Researcher: The target is an acyl carrier protein from Streptomyces, possibly just one domain of it. The binder is a nanobody, numbered sequentially along its chain.

Target: MTKGQPGGSSGRAAGEEQGTMAGAVYEKLVKILDETFGVEVEMIRAEATLSALELDSLAVAELAAMVQDEFGIKMSSADVGKGSTLAEVAAVIDAKMMSVAVAGS

Starting nanobody: QVQLVESGGGLVQAGGSLRLSCAASGFTTSNIVMAWYRQAPGKEREWVAAINAGGDITRYADSVKGRFTISRDNAKNTVYLQMNSLKPEDTAVYYCNVIEIGSSDELKQYWGQGTQVTVSA

Predicted structure:
């Protein structure tokens, strides 16, 4: 509800502002956890592990699949474990997106 | 080669029931997670339910808990979605989804072509 869109320096056509990929990735993860898995928003924090959010192996596999589809990257079960924090998952996604951009042109 | 064959969609009145099936074949491992998604016109695709490879762990979206039941028959590699007490807001194309976890921990994801479910008031 309080989505601020402070004016940014517009270097792109139409002056569209895009956040950092890590920020956008993290926001999407929060959305999936809240809307898909019903995790209480108050528990969704960057340092929370997937296990602390009560995500079992099924939920982790589903989350990884959603990330693959959403961002067009390849995930493995090693990339997201129940001991991974949300920050770590977001960083893995961001790194893979940077790798795809360099390789794919 | 992987094939997902969905069936069981159709038109039903509110309060009615449908049972969706998705027969999956061509996987190289038995470590597969199966799920149902749905997409209503003009909306983003929405996860509905999932079941683990062993069939003993299930999860549901809040909007369908108590009304939908996911199950699987591992001898047939088939996942089912029993949909009871259907509401018009359940109207969507329902997609079968399979996640295969390979020996290198790589996740391979497969989608069916979808089956239409229409719930009339």
């Amino acid at each position: 509800m309080t989505k601020g869109q402070p004016g940014g320096s517009s270097g792109r056509a139409a002056g569209e502002e895009q956040g950092t990929m890590a920020g956008a990735v993290y926001e999407k993860l929060v959305k999936i956890l809240d809307e898909t898995f019903g995790v209480e928003v108050e528990m969704i924090r960057a340092e929370a592990t997937l296990s602390a959010l009560e995500l079992d192996s099924l939920a982790v596999a589903e989350l990884a699949a959603m990330v693959q589809d959403e961002f067009g990257i390849k995930m493995s079960s090693a990339d997201v474990g129940k001991g991974s924090t949300l920050a770590e998952v977001a960083a893995v996604i961001d790194a893979k997106m940077m790798s795809v951009a360099v390789a794919g042109s | 080669q992987v094939q997902l064959v969905e069936s069981g969609g159709g038109l039903v009145q509110a309060g009615g029931s449908l049972r969706l099936s998705c027969a999956a074949s061509g996987f190289t491992t038995s470590n597969i997670v199966m799920a149902w998604y749905r997409q209503a016109p003009g909306k983003e695709r929405e996860w509905v339910a999932a079941i683990n490879a062993g069939g003993d762990i299930t999860r549901y979206a809040d909007s369908v808990k108590g009304r939908f039941t996911i199950s699987r028959d591992n001898a047939k590699n088939t996942v089912y979605l029993q949909m009871n007490s259907l509401k018009p807001e359940d109207t969507a194309v329902y997609y079968c989804n399979v996640i295969e976890i390979g020996s290198s921990d790589e996740l391979k994801q497969y989608w069916g072509q979808g089956t239409q479910v229409t719930v009339s008031a």

What is the site like?

Modeller: It is mostly helical, with hydrophobic L58, A65 and M66 among acidic E62 and D69, and loops supplying D56 and M75 to S77. Every structure and binding effect here is computed, not measured. Each round is compared with the parent sequence, the best design so far, which stands unless I say otherwise.

Researcher: What does I to N at position 99, in the nanobody's CDR3, do?

Modeller: I99 rests against the target's E62 and A65. The variant is a poorer predicted binder, with no reliable pose. A polar amide probably suits that patch less than a hydrocarbon does.

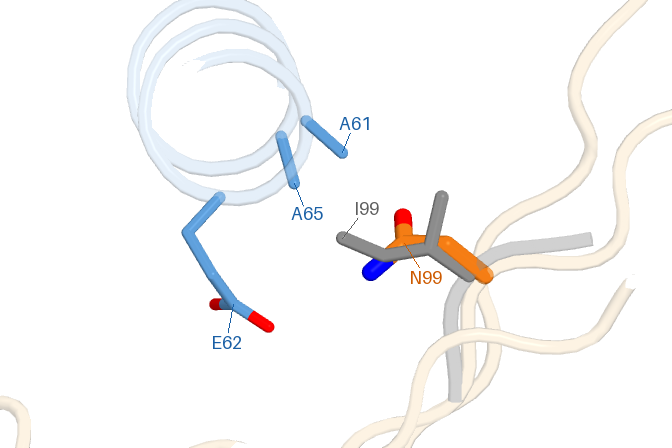
I to N at position 99, overlaid on the parent's pose near A61, E62 and A65, with the old side chain gray, the new orange and target residues blue. Throughout, dashed lines are the polar contacts of just the one model drawn; the text follows the consensus of the predictions, so the two can differ.

Researcher: And I to H at position 57, in CDR2?

Modeller: I57 lies against the target's L58. Histidine gives a poorer predicted binder and an uncertain placement, perhaps because its polar ring is a weak partner for leucine.

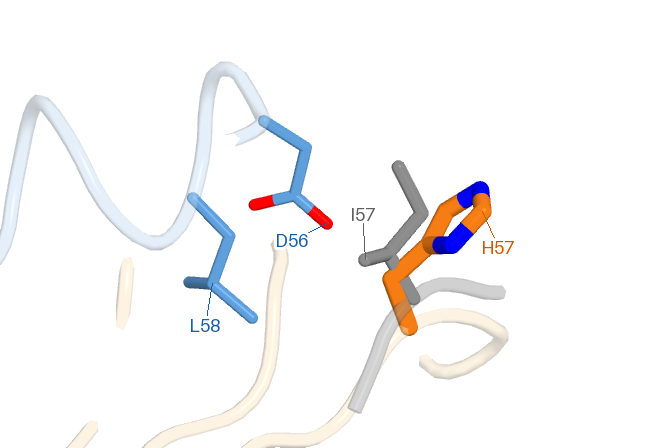
I to H at position 57, beside target D56 and L58.

Researcher: What about I to H at position 101?

Modeller: This CDR3 isoleucine only grazes the target's S77. The result is a poorer predicted binder without a dependable pose, which so faint a contact doesn't explain.

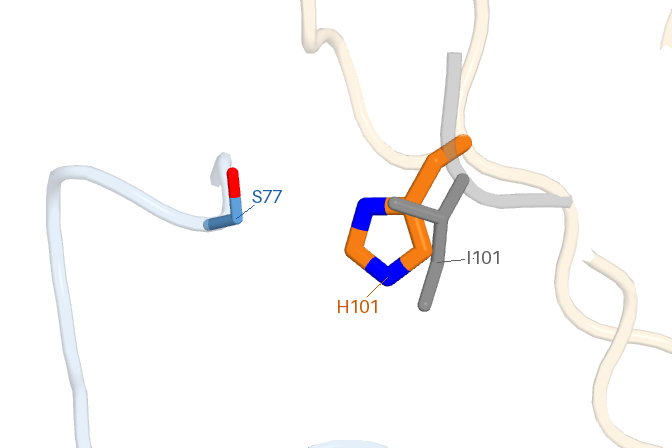
I to H at position 101, near target S77.

Researcher: Suppose CDR3 takes both G to L at position 102 and L to V at position 107.

Modeller: G102 has no lasting contact, while L107 touches the target's M75 and S76 and pairs backbones with M75. The variant is a comparable predicted binder, and the parent sequence stays. L102 also lacks a lasting contact; V107 meets A65 and S76, its backbone hydrogen bonding to Q68. The two effects can't be separated.

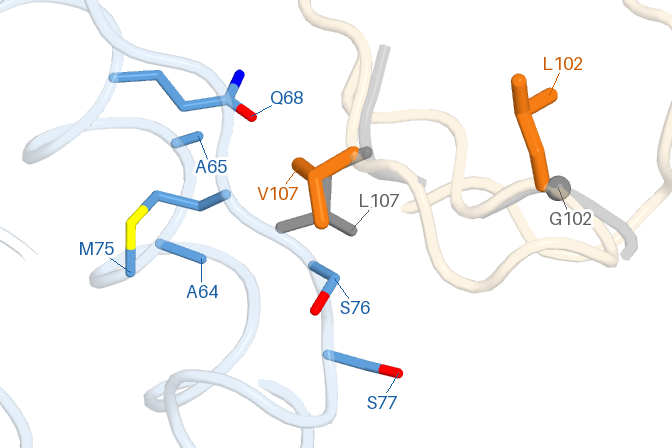
G to L at position 102 and L to V at position 107, with target A65, Q68, M75 and S76.

Researcher: How does N to G at position 52 fare?

Modeller: N52, in CDR2, sits against the target's L58. With glycine, the nanobody is a poorer predicted binder and has no clear pose. Losing the side chain may uncover L58 or loosen the loop.

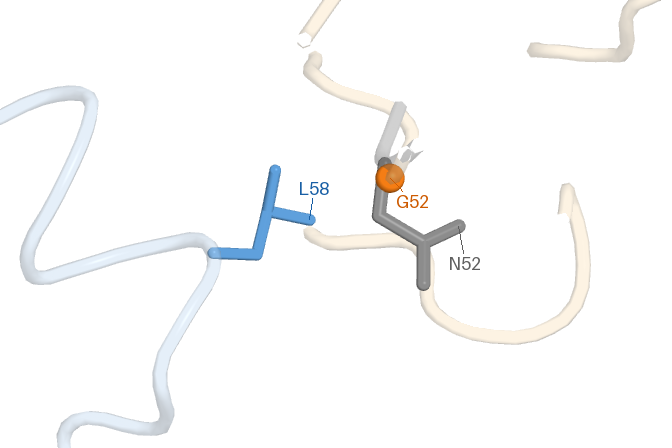
N to G at position 52, beside target L58.

Researcher: Take I to L at position 99.

Modeller: In place of the isoleucine touching the target's E62 and A65, leucine makes a better predicted binder, which becomes the parent sequence. It contacts A61 and A65, although the nanobody's R45 loses its salt bridge to D69. Branching farther from the backbone may fit those small alanines better.

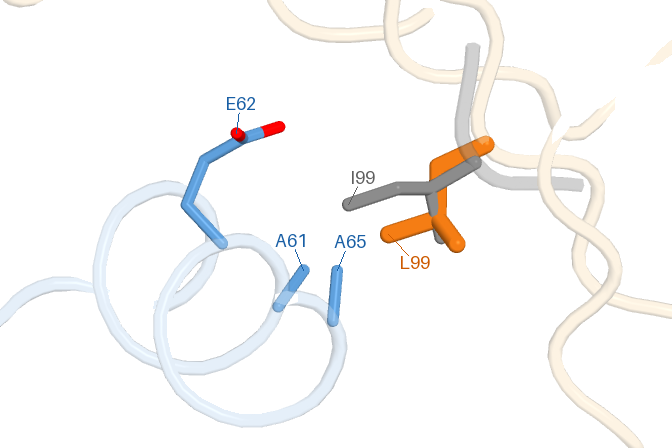
I to L at position 99, with target A61, E62 and A65.

Researcher: What about L to V at position 107 alone?

Modeller: L107 now touches the target's A64, M75 and S76. This is a poorer predicted binder, with no trustworthy pose. Valine may be too short, but the earlier neutral pair, on a different parent, suggests that context matters.

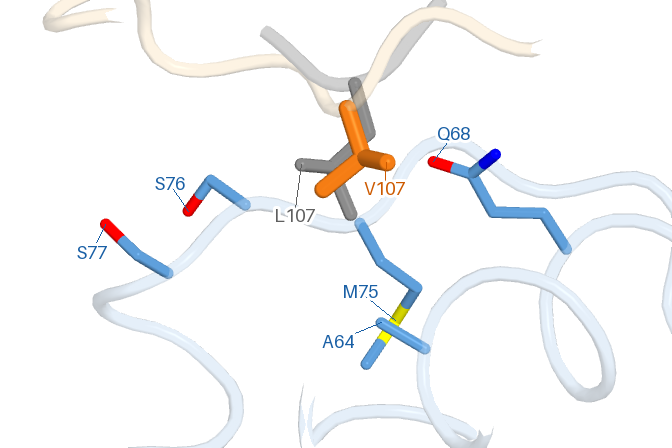
L to V at position 107, with target A64, M75 and S76.

Researcher: And D to G at position 105?

Modeller: D105, in CDR3, lies against the target's S77, hydrogen bonding through both side chain and backbone. Glycine yields a better predicted binder and is carried forward. The backbone bond survives, and the nanobody's W47 gains a hydrogen bond to E62. Shedding negative charge near an acidic target may help, as may added flexibility.

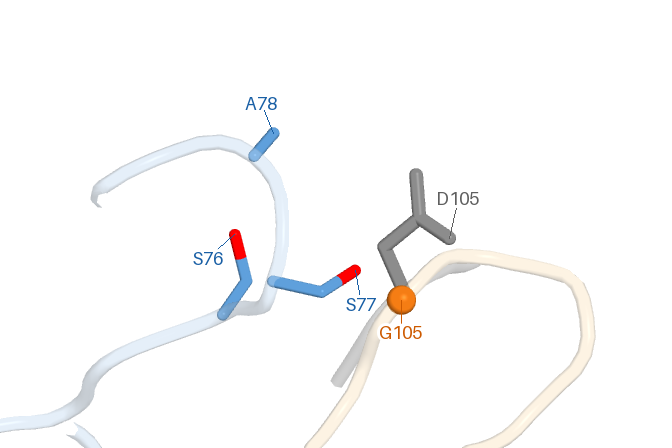
D to G at position 105, beside target S76, S77 and A78.

Researcher: What happens with R to K at position 59?

Modeller: R59, in CDR2, forms a salt bridge with the target's D56 and leans on L58 and A59. The lysine variant is a far poorer predicted binder, lacking a credible pose. Positive charge alone is evidently not enough.

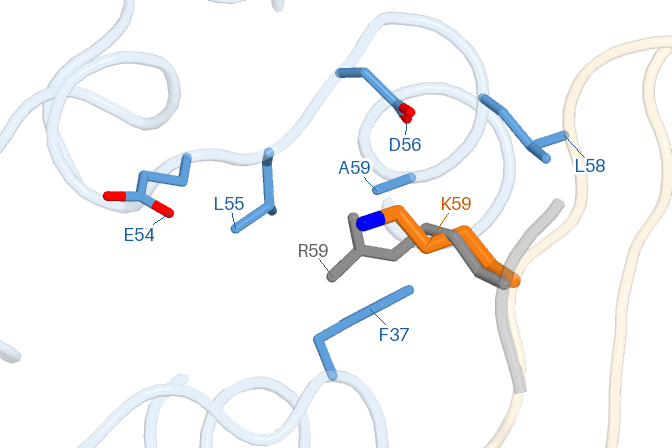
R to K at position 59, with target D56, L58 and A59.

Researcher: And A to Y at position 35, in CDR1?

Modeller: A35 just brushes the target's E62. Tyrosine makes a much poorer predicted binder with no settled placement. There is probably no room for the ring.

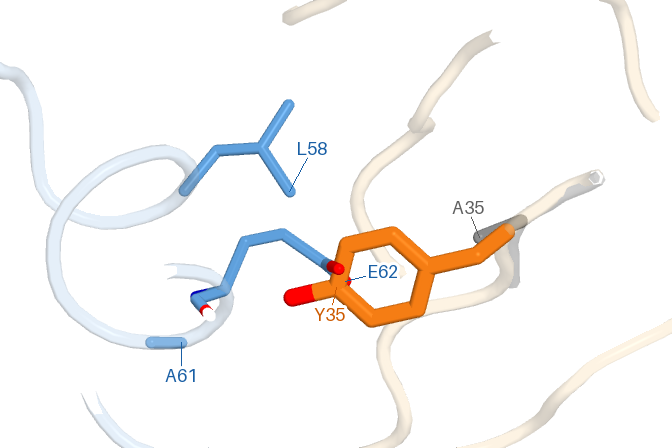
A to Y at position 35, overlaid on the parent's pose near target L58, A61 and E62.

Researcher: How about I to V at position 57?

Modeller: I57 still touches the target's L58. The variant is about as good a predicted binder, and isn't kept. Valine maintains that contact, so the missing carbon seems dispensable. The nanobody's R59 adds a hydrogen bond to the backbone of E54.

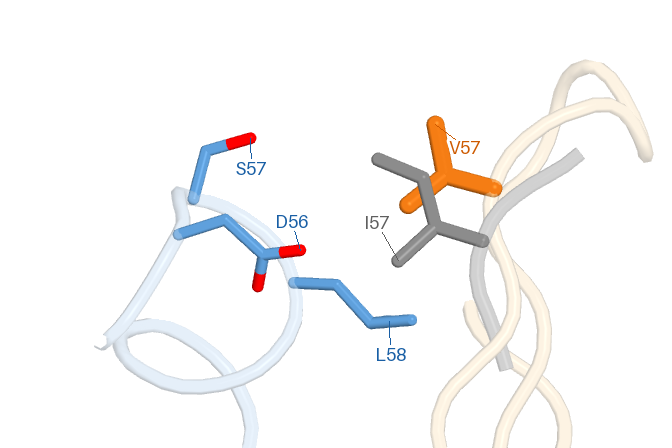
I to V at position 57, with target D56, S57 and L58.

Researcher: And I to L at position 57?

Modeller: Exchanging that same partner of the target's L58 gives a far better predicted binder, the new parent sequence. Leucine also touches L58, so the contacts don't explain the gain. Its shape may fit more snugly than isoleucine or valine, which both branch next to the backbone.

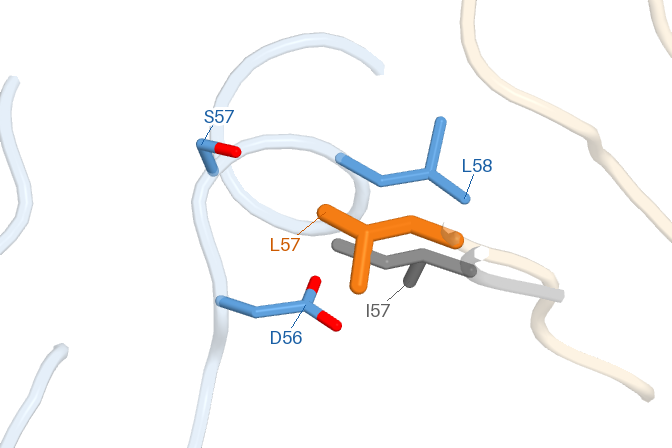
I to L at position 57, with target D56, S57 and L58.

Researcher: What does L to Q at position 107 do?

Modeller: L107 contacts the target's A64, M75 and S76, and its backbone bonds to Q68. A far poorer predicted binder results, with no reliable pose. Glutamine's polar tip probably mismatches this partly hydrophobic surface.

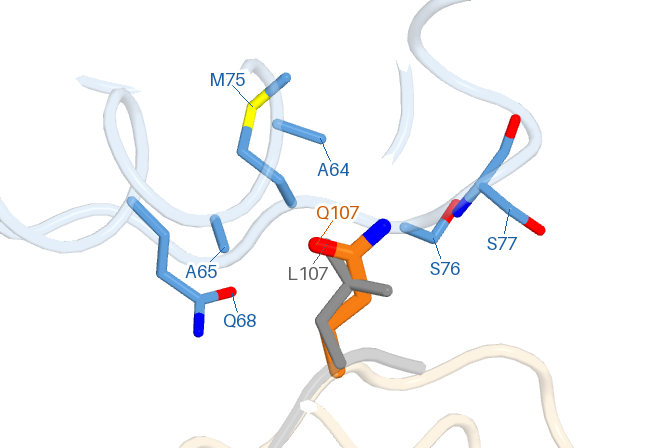
L to Q at position 107, overlaid on the parent's pose near target A64, Q68, M75 and S76.

Researcher: And L to F at position 99?

Modeller: L99 sits on the target's A61 and A65. With phenylalanine the design is a much poorer predicted binder, its placement uncertain. The ring is hydrophobic but likely too bulky against this helix.

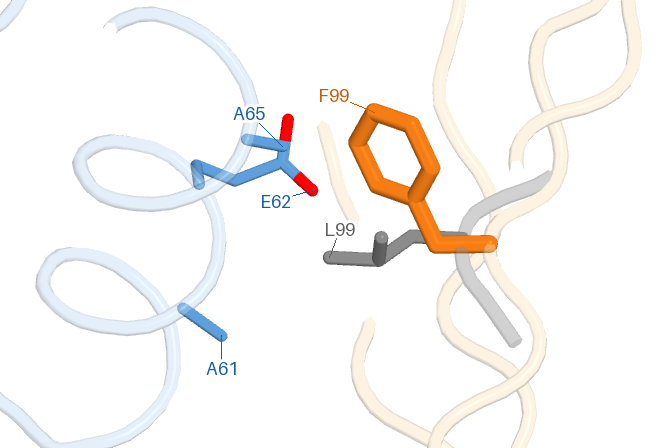
L to F at position 99, overlaid on the parent's pose near target A61, E62 and A65.

Researcher: What of R to Y at position 59?

Modeller: The arginine bridges to the target's D56 and touches L58 and A59. This variant is a far poorer predicted binder. The pose changes, putting Y59 against the target's Y26 and A87, which suggests the ring fits badly at the original site.

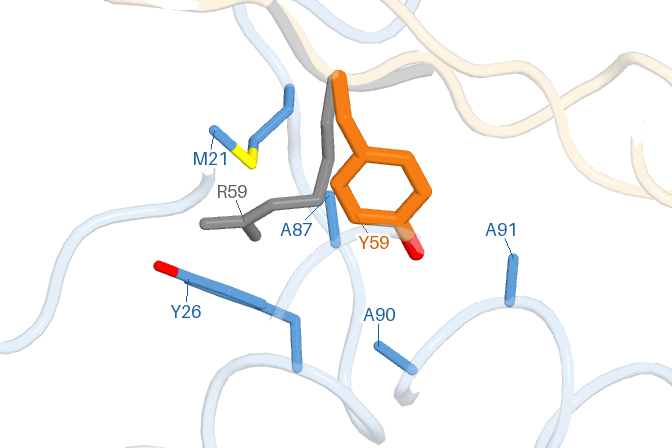
R to Y at position 59, with the parent overlaid on the new pose near target Y26 and A87.

Researcher: Consider L to H at position 107.

Modeller: Leucine here touches the target's A64, M75 and S76, with a backbone bond to Q68. Histidine makes a poorer predicted binder. It retains the latter three partners and pairs backbones with M75, but leaves A64. The target's D69 regains its salt bridge with R45 and loses a hydrogen bond from the nanobody's Q109. Lost hydrophobic packing may be the cost.

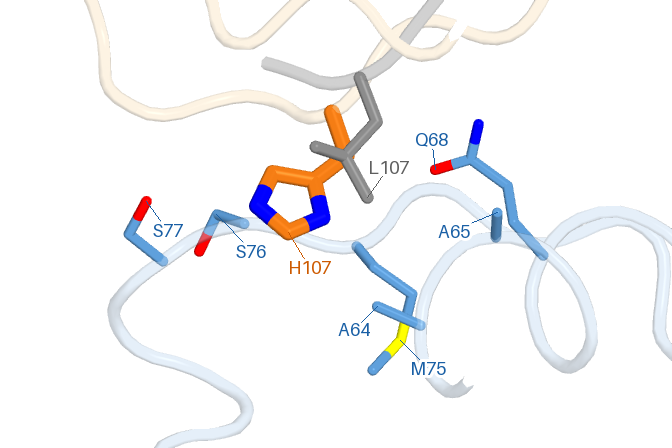
L to H at position 107, with target A64, Q68, M75 and S76.

Researcher: What about I to V at position 51 together with R to S at position 59?

Modeller: I51, in CDR2, scarcely reaches the target's L58, while R59 engages D56, L58 and A59. The pair gives a better predicted binder and is kept. V51 remains marginal; S59 hydrogen bonds to D56 and touches L58.

The framework's contacts shift too. W47 loses its packing against T36 and M66 and its hydrogen bond to E62, Y37 now packs against E62, and E44 meets the like-charged E35. A smaller residue at 59 may let the nanobody resettle, but neither replacement can be credited alone.

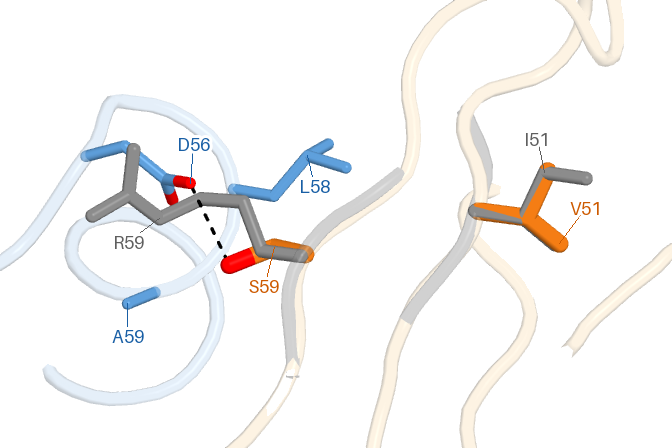
I to V at position 51 and R to S at position 59, with the parent overlaid on the new pose near target D56, L58 and A59.

Researcher: Which design is best overall?

Modeller: That one, carrying V51, L57, S59, L99 and G105. It is a far better predicted binder than the start, with a confidently modelled interface.

Final nanobody: QVQLVESGGGLVQAGGSLRLSCAASGFTTSNIVMAWYRQAPGKEREWVAAVNAGGDLTSYADSVKGRFTISRDNAKNTVYLQMNSLKPEDTAVYYCNVLEIGSSGELKQYWGQGTQVTVSA

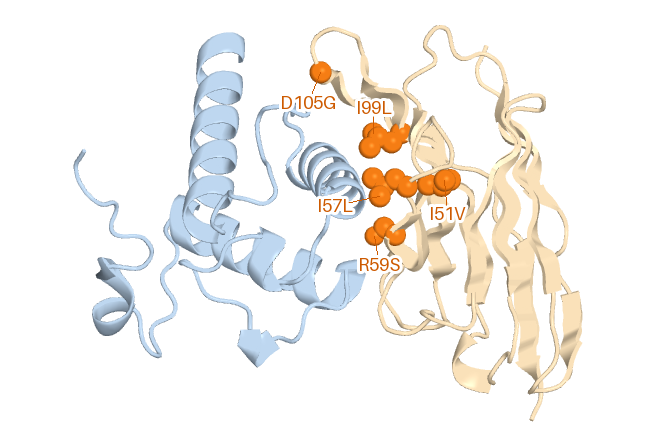
The final complex, with the target pale blue, the nanobody pale orange and the changed side chains as orange spheres.

Researcher: So what does this target want?

Modeller: The predictions favor leucine at three nanobody positions: 57 against the target's L58, 99 against A61, E62 and A65, and 107 across A64, A65 and M75 to S77. Glycine suits 105, where the backbone bond to S77 seems sufficient. Position 59 takes arginine or, alongside V51, serine, each bonding to D56.

Nanobody V33 and A50 also cover L58, Y37 bonds to E62, W47 pairs backbones with T36, and Q109 bonds to A65 and D69, though these positions go untested.

The predictions argue against polar replacements for the three leucines, bulky rings at 35 or 99, lysine or tyrosine at 59, glycine at 52, histidine at 101, and valine alone at 107.